The target is a DUF4286 family protein from a Pseudomonadota bacterium. The site on it spans helices, strands and nearby loops, forming a largely hydrophobic surface with polar and charged residues mixed in.

Target sequence: MQFIIRFDILPGKMQELDTYLEQEMIPYWTSHKEVRSVEVFEDAFIGWPERMLVVEVDDLSCLERILASPQTRQMKERFTSYATDIQTQIVERIFQKKSA

The starting design is a 69-residue minibinder: NAPPSRALLQLLEKYSPVQIARVLHLAHEAFVGDDLARLNRGIERIKAAAGTEESDRQVSDFVARARAQ

Structure prediction before any mutation:
Amino acid sequence: MQFIIRFDILPGKMQELDTYLEQEMIPYWTSHKEVRSVEVFEDAFIGWPERMLVVEVDDLSCLERILASPQTRQMKERFTSYATDIQTQIVERIFQKKSA
Amino acid sequence: NAPPSRALLQLLEKYSPVQIARVLHLAHEAFVGDDLARLNRGIERIKAAAGTEESDRQVSDFVARARAQ
């Protein structure tokens, strides 16, 4: 399943946010063995979300443990100093087919 | 009164309504904060999909306790 964080960048904070994502947020998520992948996307056209963080986790229980941890709460406090209009989603894959 | 999502029905096969609501609440608190509109919609969809008075009460009680903190 995937946990998705969609957000904009606070004015003047782009470099600080991108540094934080690369050096702290991504390593935080990947330090958990239950996290299969972490990706960060930039919006190409619409203007929202300017960034999207996508975390693939094994299951809902894994996500629960990570989100309940004090370390995740600390990540929020720093994240909200750089980001705004933050929305989250938890999604399950219902269809999948890959091109050969 | 939207129909239940396939993803929510799949989750209800594995997890209790209260556990799903707890994770939705944790994700909201961890990153979103004050905008409760999507959280509230998700909670109502969980209660509707689970479809019993017991699950409605258990989820509502959890949400009330979580918001009181």
């Amino acid at each position: 399943m995937q946990f998705i964080i969609r957000f904009d960048i606070l004015p003047g904070k782009m470099q600080e946010l991108d540094t934080y994502l690369e050096q702290e947020m991504i390593p935080y998520w990947t330090s958990h063995k239950e996290v299969r992948s972490v990706e960060v996307f930039e919006d190409a056209f619409i203007g929202w979300p300017e960034r999207m963080l996508v975390v693939e986790v094994d299951d809902l229980s894994c996500l629960e443990r990570i989100l309940a941890s004090p370390q995740t709460r600390q990540m929020k406090e720093r994240f909200t100093s750089y980001a705004t209009d933050i929305q989250t989603q938890i999604v399950e894959r219902i269809f999948q087919k890959k091109s050969a | 009164n939207a129909p239940p999502s396939r993803a929510l029905l799949q989750l209800l096969e594995k997890y209790s309504p209260v556990q799903i609501a707890r994770v939705l609440h944790l994700a909201h608190e961890a990153f979103v904060g004050d905008d409760l509109a999507r959280l509230n919609r998700g909670i109502e969809r969980i209660k509707a999909a689970a479809g019993t008075e017991e699950s409605d009460r258990q989820v509502s009680d959890f949400v009330a306790r979580a918001r009181a903190q």

All structures here, and every rise or fall in binding, come from computation rather than measurement.

At the start, the binder's second helix supplies most of the interface. Its Val23 and Leu26 rest on a helical stretch of the target running from Leu60 to Ala68, while its Ala27 and Phe31 reach the strand carrying target Phe3. The binder's first helix lies against target Glu92, Ile94 and Phe95. Each variant is made from the best design so far and compared with it.

The first variant changes binder glutamine 19 to phenylalanine and valine 32 to glycine, and predicted binding is stronger. In the second helix, Gln19 hydrogen bonds to target Ser61 and Glu64, whereas Phe19 lies against both and also reaches Leu60. In the following loop, Gly32 gives up the valine's contacts with target Gln87 and Thr88. Covering a leucine with an aromatic ring may help, as may a more flexible loop, but the effects cannot be separated. Both mutations are carried forward.

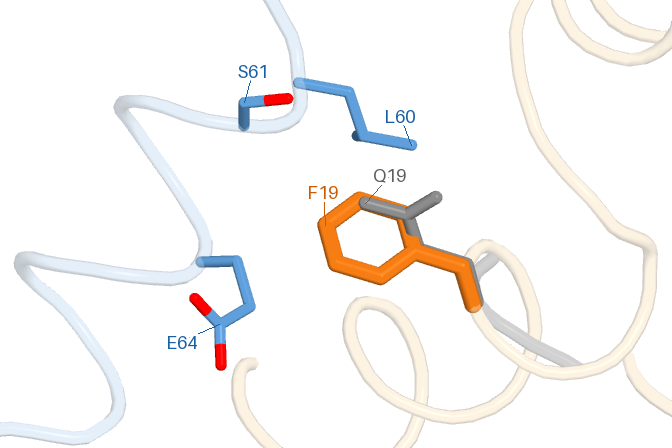
Glutamine 19 to phenylalanine beside target Leu60, Ser61 and Glu64, with the old side chain gray, the new one orange and target residues blue. The close-ups each come from a single predicted structure, whose polar contacts are dashed; the description keeps to bonds found in a majority of the models.

Changing binder phenylalanine 31 to valine, at the end of the second helix, is predicted to be harmless but brings no gain. The ring reaches widely, to target Met25, Trp29 and Leu67 among others. Valine keeps target Phe3, Ile5 and Phe79 and adds Ile86. New contacts nearby, including binder Ala27 against target Ile90, may offset the lost bulk. Phe31 stays.

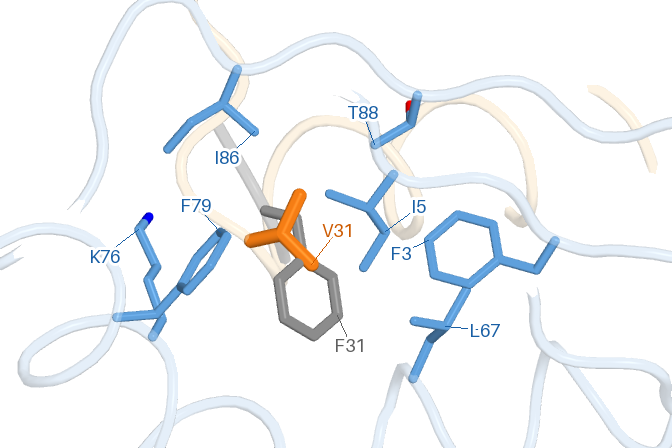
Phenylalanine 31 to valine, with target residues including Phe3, Ile5, Phe79 and Ile86.

A variant with binder arginine 6 to leucine, histidine 28 to phenylalanine and glycine 33 to serine ranks better. Leu6, in the first helix, meets target Ile94 and Phe95 as the arginine does, but is a closer chemical match for that greasy pair. Phe28 grazes target Thr88, where the histidine has no lasting contact, and loop residue Ser33 adds a hydrogen bond to the backbone of target Ile86. Any of these could contribute, and all three are kept.

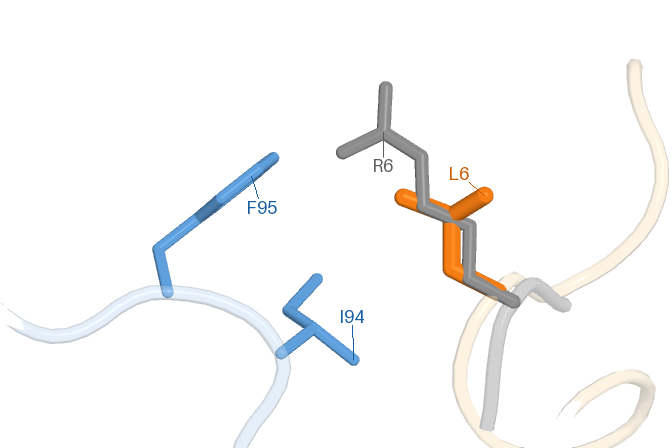
Arginine 6 to leucine next to target Ile94 and Phe95.

With binder glutamine 10 to aspartate, predicted binding is about the same. This first-helix glutamine only skims target Glu92, Arg93 and Ile94. Aspartate brings a negative charge close to Glu92, and binder Ala7 loses touch with that residue. Like charges repel, though water may screen them at this edge of the site. The mutation is not adopted.

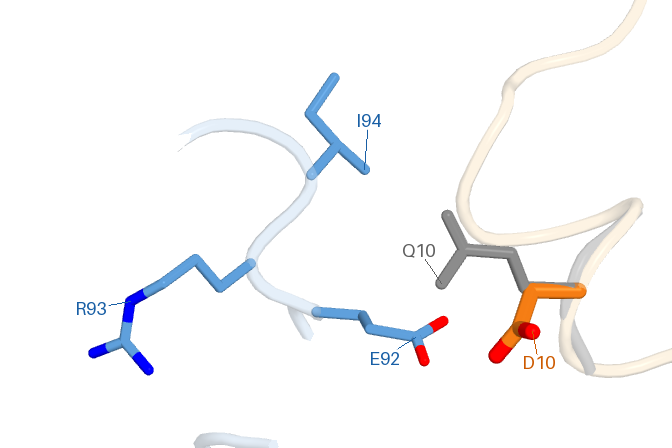
Glutamine 10 to aspartate near target Glu92, Arg93 and Ile94.

Mutating binder leucine 26 to lysine is predicted to be very harmful. Both side chains lie against target Leu67 and Ala68, but lysine carries a charge onto this nonpolar patch, where shedding water is probably costly. The hydrogen bonds from binder Ala27 to target Thr88 and from binder Ser33 to target Ile86 also disappear. Leu26 remains.

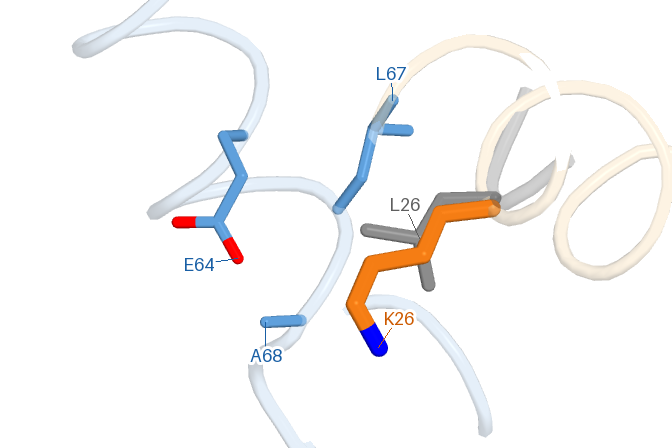
Leucine 26 to lysine with target Glu64, Leu67 and Ala68.

Binder aspartate 35 to threonine ranks far worse. Asp35, in the loop after the second helix, only brushes target Gln87, and threonine holds no stable contact. Elsewhere, binder Leu11 and Ile20 come away from target Leu60. The local contacts do not explain so large a drop, although the aspartate might help shape the loop. It is retained.

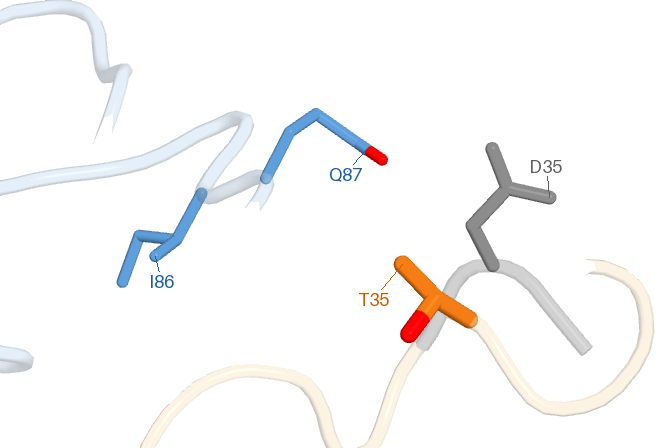
Aspartate 35 to threonine beside target Ile86 and Gln87.

Combining binder tyrosine 15 to proline, leucine 26 to phenylalanine and glutamate 29 to glutamine makes predicted binding much weaker. The variant cannot be placed reliably on the target, so its contacts are unknown. Beforehand, loop residue Tyr15 hydrogen bonds to the backbone of target Leu60, Leu26 covers target Leu67, and the backbone of Glu29 bonds to target Lys76. Proline cannot reproduce the tyrosine's bond, but that is only one possible cause. All three are dropped.

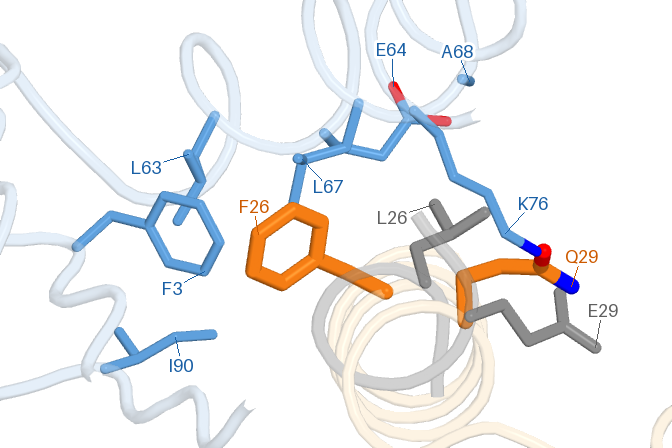
Leucine 26 to phenylalanine and glutamate 29 to glutamine, overlaid on the earlier design's pose near target Leu67, Ala68 and Lys76.

Binder leucine 26 to valine with glutamate 29 to lysine ranks far worse. Valine still touches target Leu67 and Ala68, but binder Val23 loses target Leu63, and position 29 loses its backbone hydrogen bond to target Lys76. Valine is shorter and less comfortable in a helix than leucine, and the new lysine puts a positive charge near another. Either could be responsible, and neither is kept.

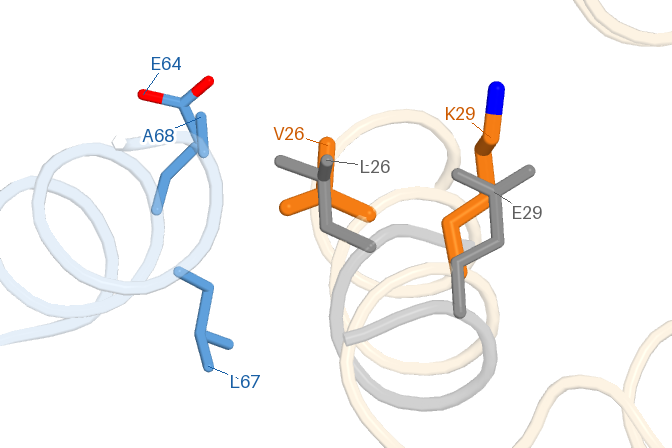
Leucine 26 to valine and glutamate 29 to lysine, with target Glu64, Leu67 and Ala68.

In the binder's first helix, leucine 11 to tyrosine leaves predicted binding essentially unchanged. Leucine touches target Met1 and Leu60, while tyrosine keeps Leu60 and hydrogen bonds to target Glu92. An exposed hydrogen bond competes with water, so it may only repay the lost packing. The design keeps Leu11.

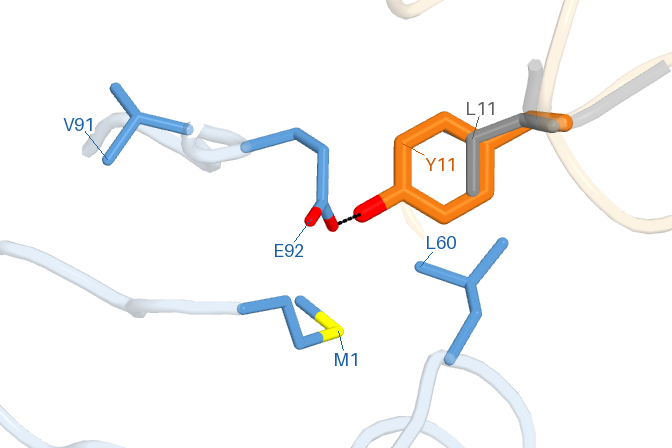
Leucine 11 to tyrosine among target Met1, Leu60, Val91 and Glu92.

Together, binder tyrosine 15 to valine, alanine 27 to tryptophan and alanine 30 to tyrosine are predicted to be very harmful. No dependable bound arrangement emerges. Ala27 normally sits against target Phe3 and Ile90, and Ala30 lies just within reach of target Leu67, Thr72 and Lys76, so large rings may not fit. Valine also lacks the hydroxyl that Tyr15 can offer target Leu60. The variant is set aside.

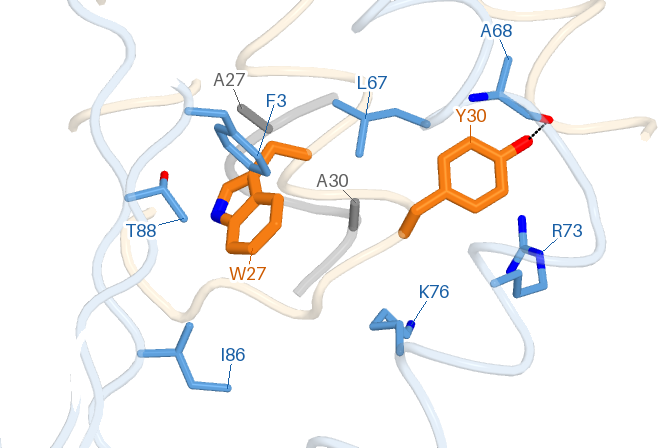
Alanine 27 to tryptophan and alanine 30 to tyrosine, with target residues including Phe3, Leu67, Lys76 and Thr88.

With binder valine 23 to tryptophan, leucine 26 to asparagine and glutamate 29 to tyrosine, the design ranks far worse. Its position on the target is too uncertain to read contacts from. Tryptophan may overfill the space Val23 occupies among target Leu60, Leu63 and Glu64, and asparagine would offer a polar amide to target Leu67. The effect of tyrosine near target Lys76 is unknown. None is carried forward.

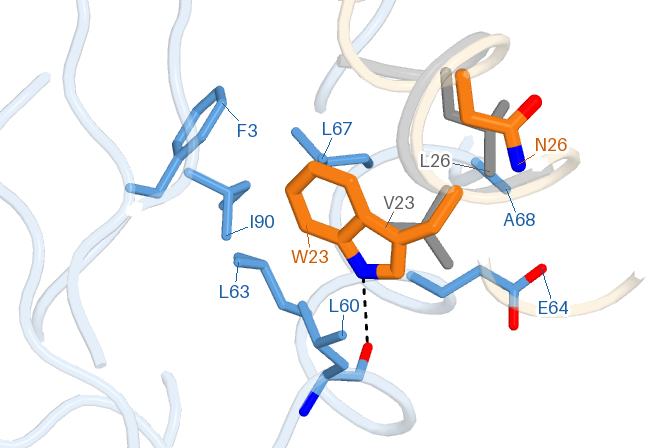
Valine 23 to tryptophan and leucine 26 to asparagine near target Leu60, Leu63, Glu64 and Leu67.

Pairing binder leucine 24 to phenylalanine with leucine 26 to phenylalanine gives weaker predicted binding. Both second-helix rings add contact: Phe24 settles against target Ile90, which the leucine hardly reaches, and Phe26 meets target Glu64 as well as Leu67 and Ala68. However, binder Ala7, Leu11 and Phe31 lose target Glu92, Leu60 and Leu67, respectively. The extra bulk may disturb the wider fit, and both leucines stay.

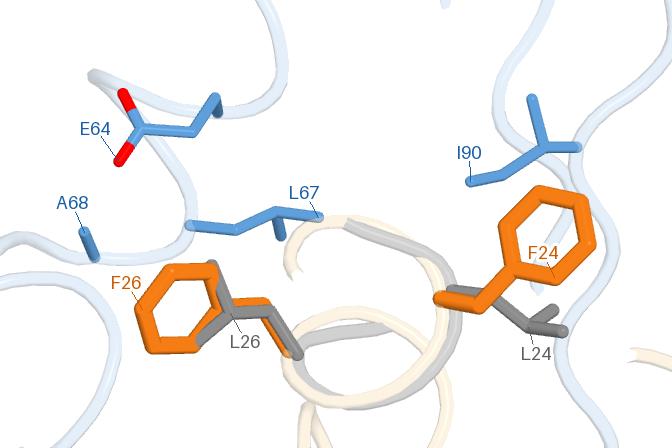
Leucine 24 to phenylalanine and leucine 26 to phenylalanine, with target Glu64, Leu67, Ala68 and Ile90.

Binder leucine 24 to glutamate, again with leucine 26 to phenylalanine, ranks far worse than the best design so far. Phe26 has the same partners as in the previous variant, so the larger drop points to Glu24. It makes only glancing contact with target Ile90, and a charge probably suits that hydrophobic neighbor less well than a ring does. This pair is also discarded.

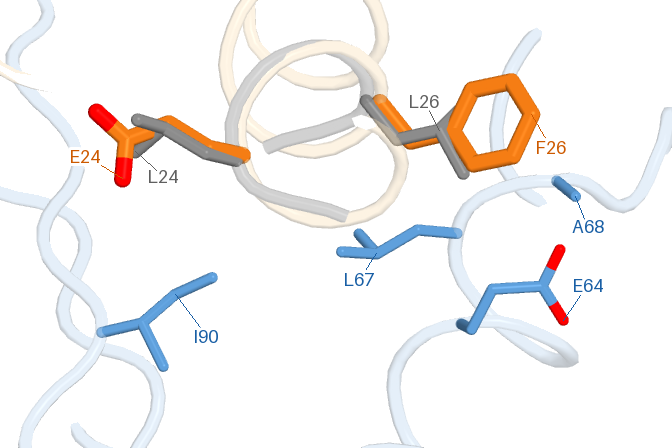
Leucine 24 to glutamate and leucine 26 to phenylalanine, with target Glu64, Leu67, Ala68 and Ile90.

On its own, binder leucine 26 to arginine is predicted to be harmful. Arginine keeps target Ala68 and forms a salt bridge with target Glu64, but gives up Leu67. The charge pairing may explain why it costs less than lysine, yet it apparently cannot replace the leucine's hydrophobic packing. Leu26 is retained.

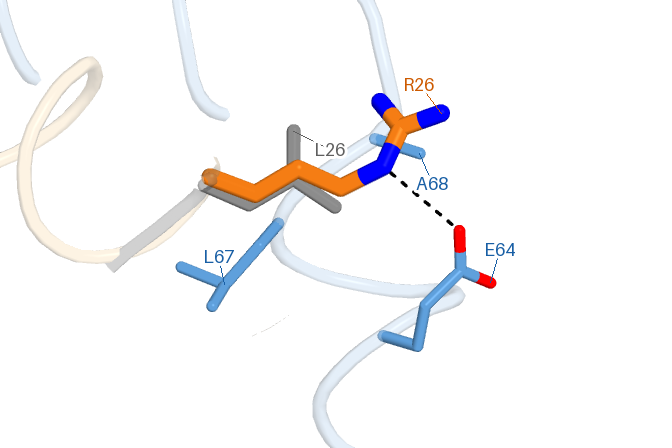
Leucine 26 to arginine beside target Glu64, Leu67 and Ala68.

Changing binder valine 23 to tyrosine, serine 33 to tyrosine and aspartate 34 to valine makes predicted binding much weaker. The model finds no convincing placement. As with tryptophan, a ring at position 23 may crowd target Leu60 and Leu63, while the loop mutations could disrupt the hydrogen bond from Ser33 to target Ile86. The best design so far is unchanged.

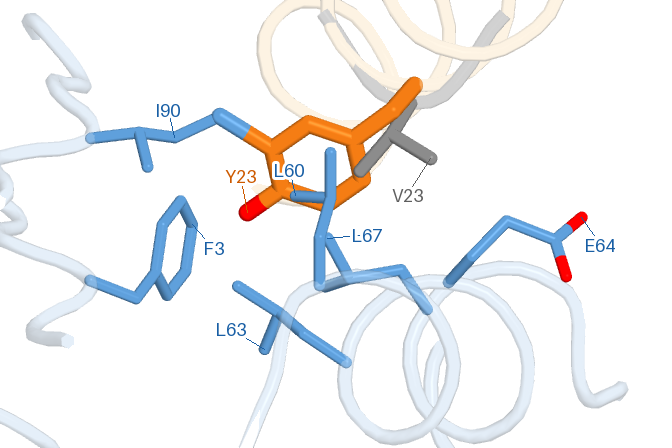
Valine 23 to tyrosine, with target residues including Leu60, Leu63 and Glu64.

Binder phenylalanine 31 to valine, now in a design carrying Leu6, Phe28 and Ser33, ranks better. Valine keeps target Phe3 and Ile5, and trades Met25, Trp29, Leu67, Thr72 and Phe79 for Ile86 and Thr88. Binder Phe28 now presses on target Thr88, and binder Asp35 hydrogen bonds to target Gln87, although the backbone bonds of binder Ala27 and Glu29 are lost. The same mutation is neutral in the earlier design, so its value depends on context. Perhaps the smaller side chain lets its new neighbors settle against the target strand. Val31 is carried forward.

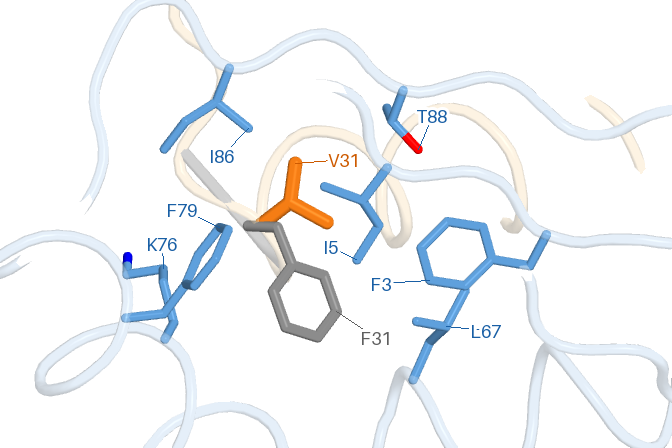
Phenylalanine 31 to valine, with target residues including Phe3, Ile5, Ile86 and Thr88.

A variant with binder valine 23 to threonine, alanine 27 to serine and alanine 64 to arginine is predicted to be very harmful. It has no reliable bound position. Threonine and serine add little or no bulk, but would bring hydroxyls to nonpolar contacts with target Leu60, Leu63 and Phe3. Ala64, in the binder's fourth helix, has no persistent target contact. The mutations are not kept.

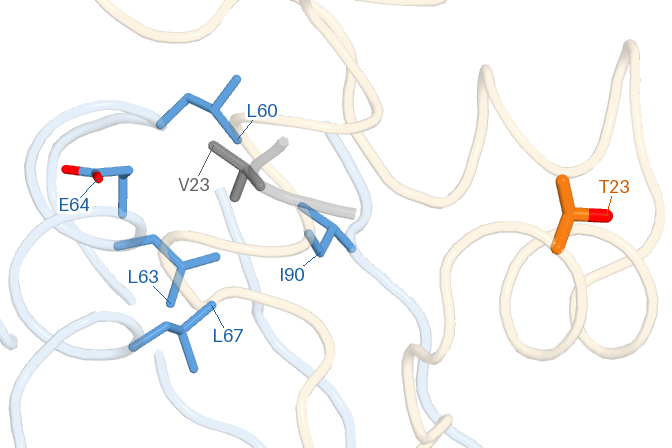
Valine 23 to threonine, overlaid on the earlier design's pose near target Leu60, Leu63 and Glu64.

Binder proline 3 to serine, alanine 27 to serine and alanine 64 to arginine together rank far worse. Ser27 keeps target Phe3 and adds Ile90, while positions 3 and 64 have no steady partner before or after. Binder Leu6 loses target Phe95, and binder Asp35 loses its bond to target Gln87. A hydroxyl on a hydrophobic surface is a plausible cause, but the other mutations could affect the binder's own fold. This variant is dropped too.

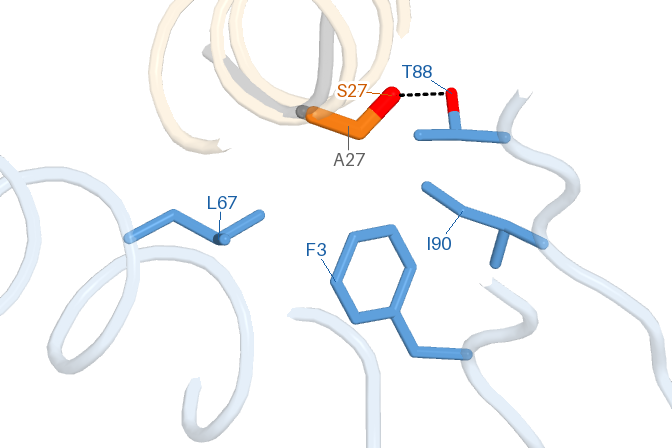
Alanine 27 to serine among target Phe3, Leu67, Thr88 and Ile90.

The best design overall carries arginine 6 to leucine, glutamine 19 to phenylalanine, histidine 28 to phenylalanine, phenylalanine 31 to valine, valine 32 to glycine and glycine 33 to serine. It ranks far better than the start, and its interface is predicted with confidence.

Its sequence is: NAPPSLALLQLLEKYSPVFIARVLHLAFEAVGSDDLARLNRGIERIKAAAGTEESDRQVSDFVARARAQ

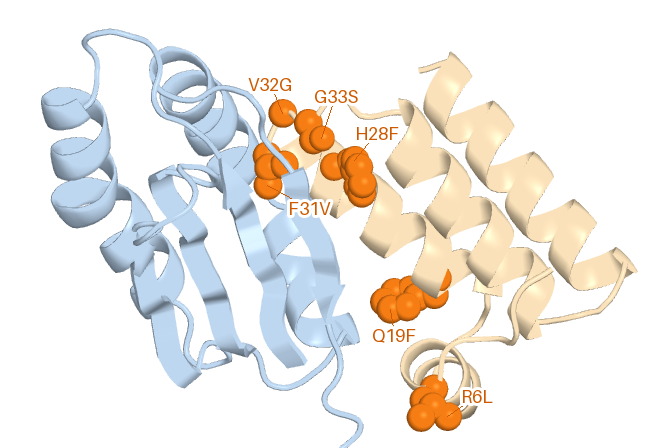
The whole final complex, with the target pale blue, the binder pale orange and side chains that differ from the start as orange spheres.

For this target, the predictions favor a binder helix with a nonpolar face of modestly sized side chains. Binder Val23 sits on target Leu60 and Leu63, Leu26 on target Leu67 and Ala68, Ala27 on target Phe3, and Val31 on target Phe3, Ile5, Ile86 and Thr88. The clearest evidence is at position 26, where leucine outranks lysine and arginine, and at position 31, where valine outranks phenylalanine once Leu6, Phe28 and Ser33 are present.

Around that core, the favored design has hydrophobic side chains at binder positions 6, 19 and 28 and glycine at 32, though each arrives with other mutations. Polar residues complete the rim: binder Arg22 pairs with target Glu64, Ser33 bonds to the backbone of target Ile86, and Asp35 and Arg38 bond to target Gln87. Binder positions 10 and 11 tolerate the substitutions tried.

The predictions argue against a positive charge at binder position 26 and threonine in place of Asp35. Less directly, since the evidence comes from combined mutations, they disfavor large rings or hydroxyls at positions 23 and 27, a negative charge at 24, and replacing Tyr15. Across the hydrophobic center of the site, they favor a close nonpolar fit over added bulk.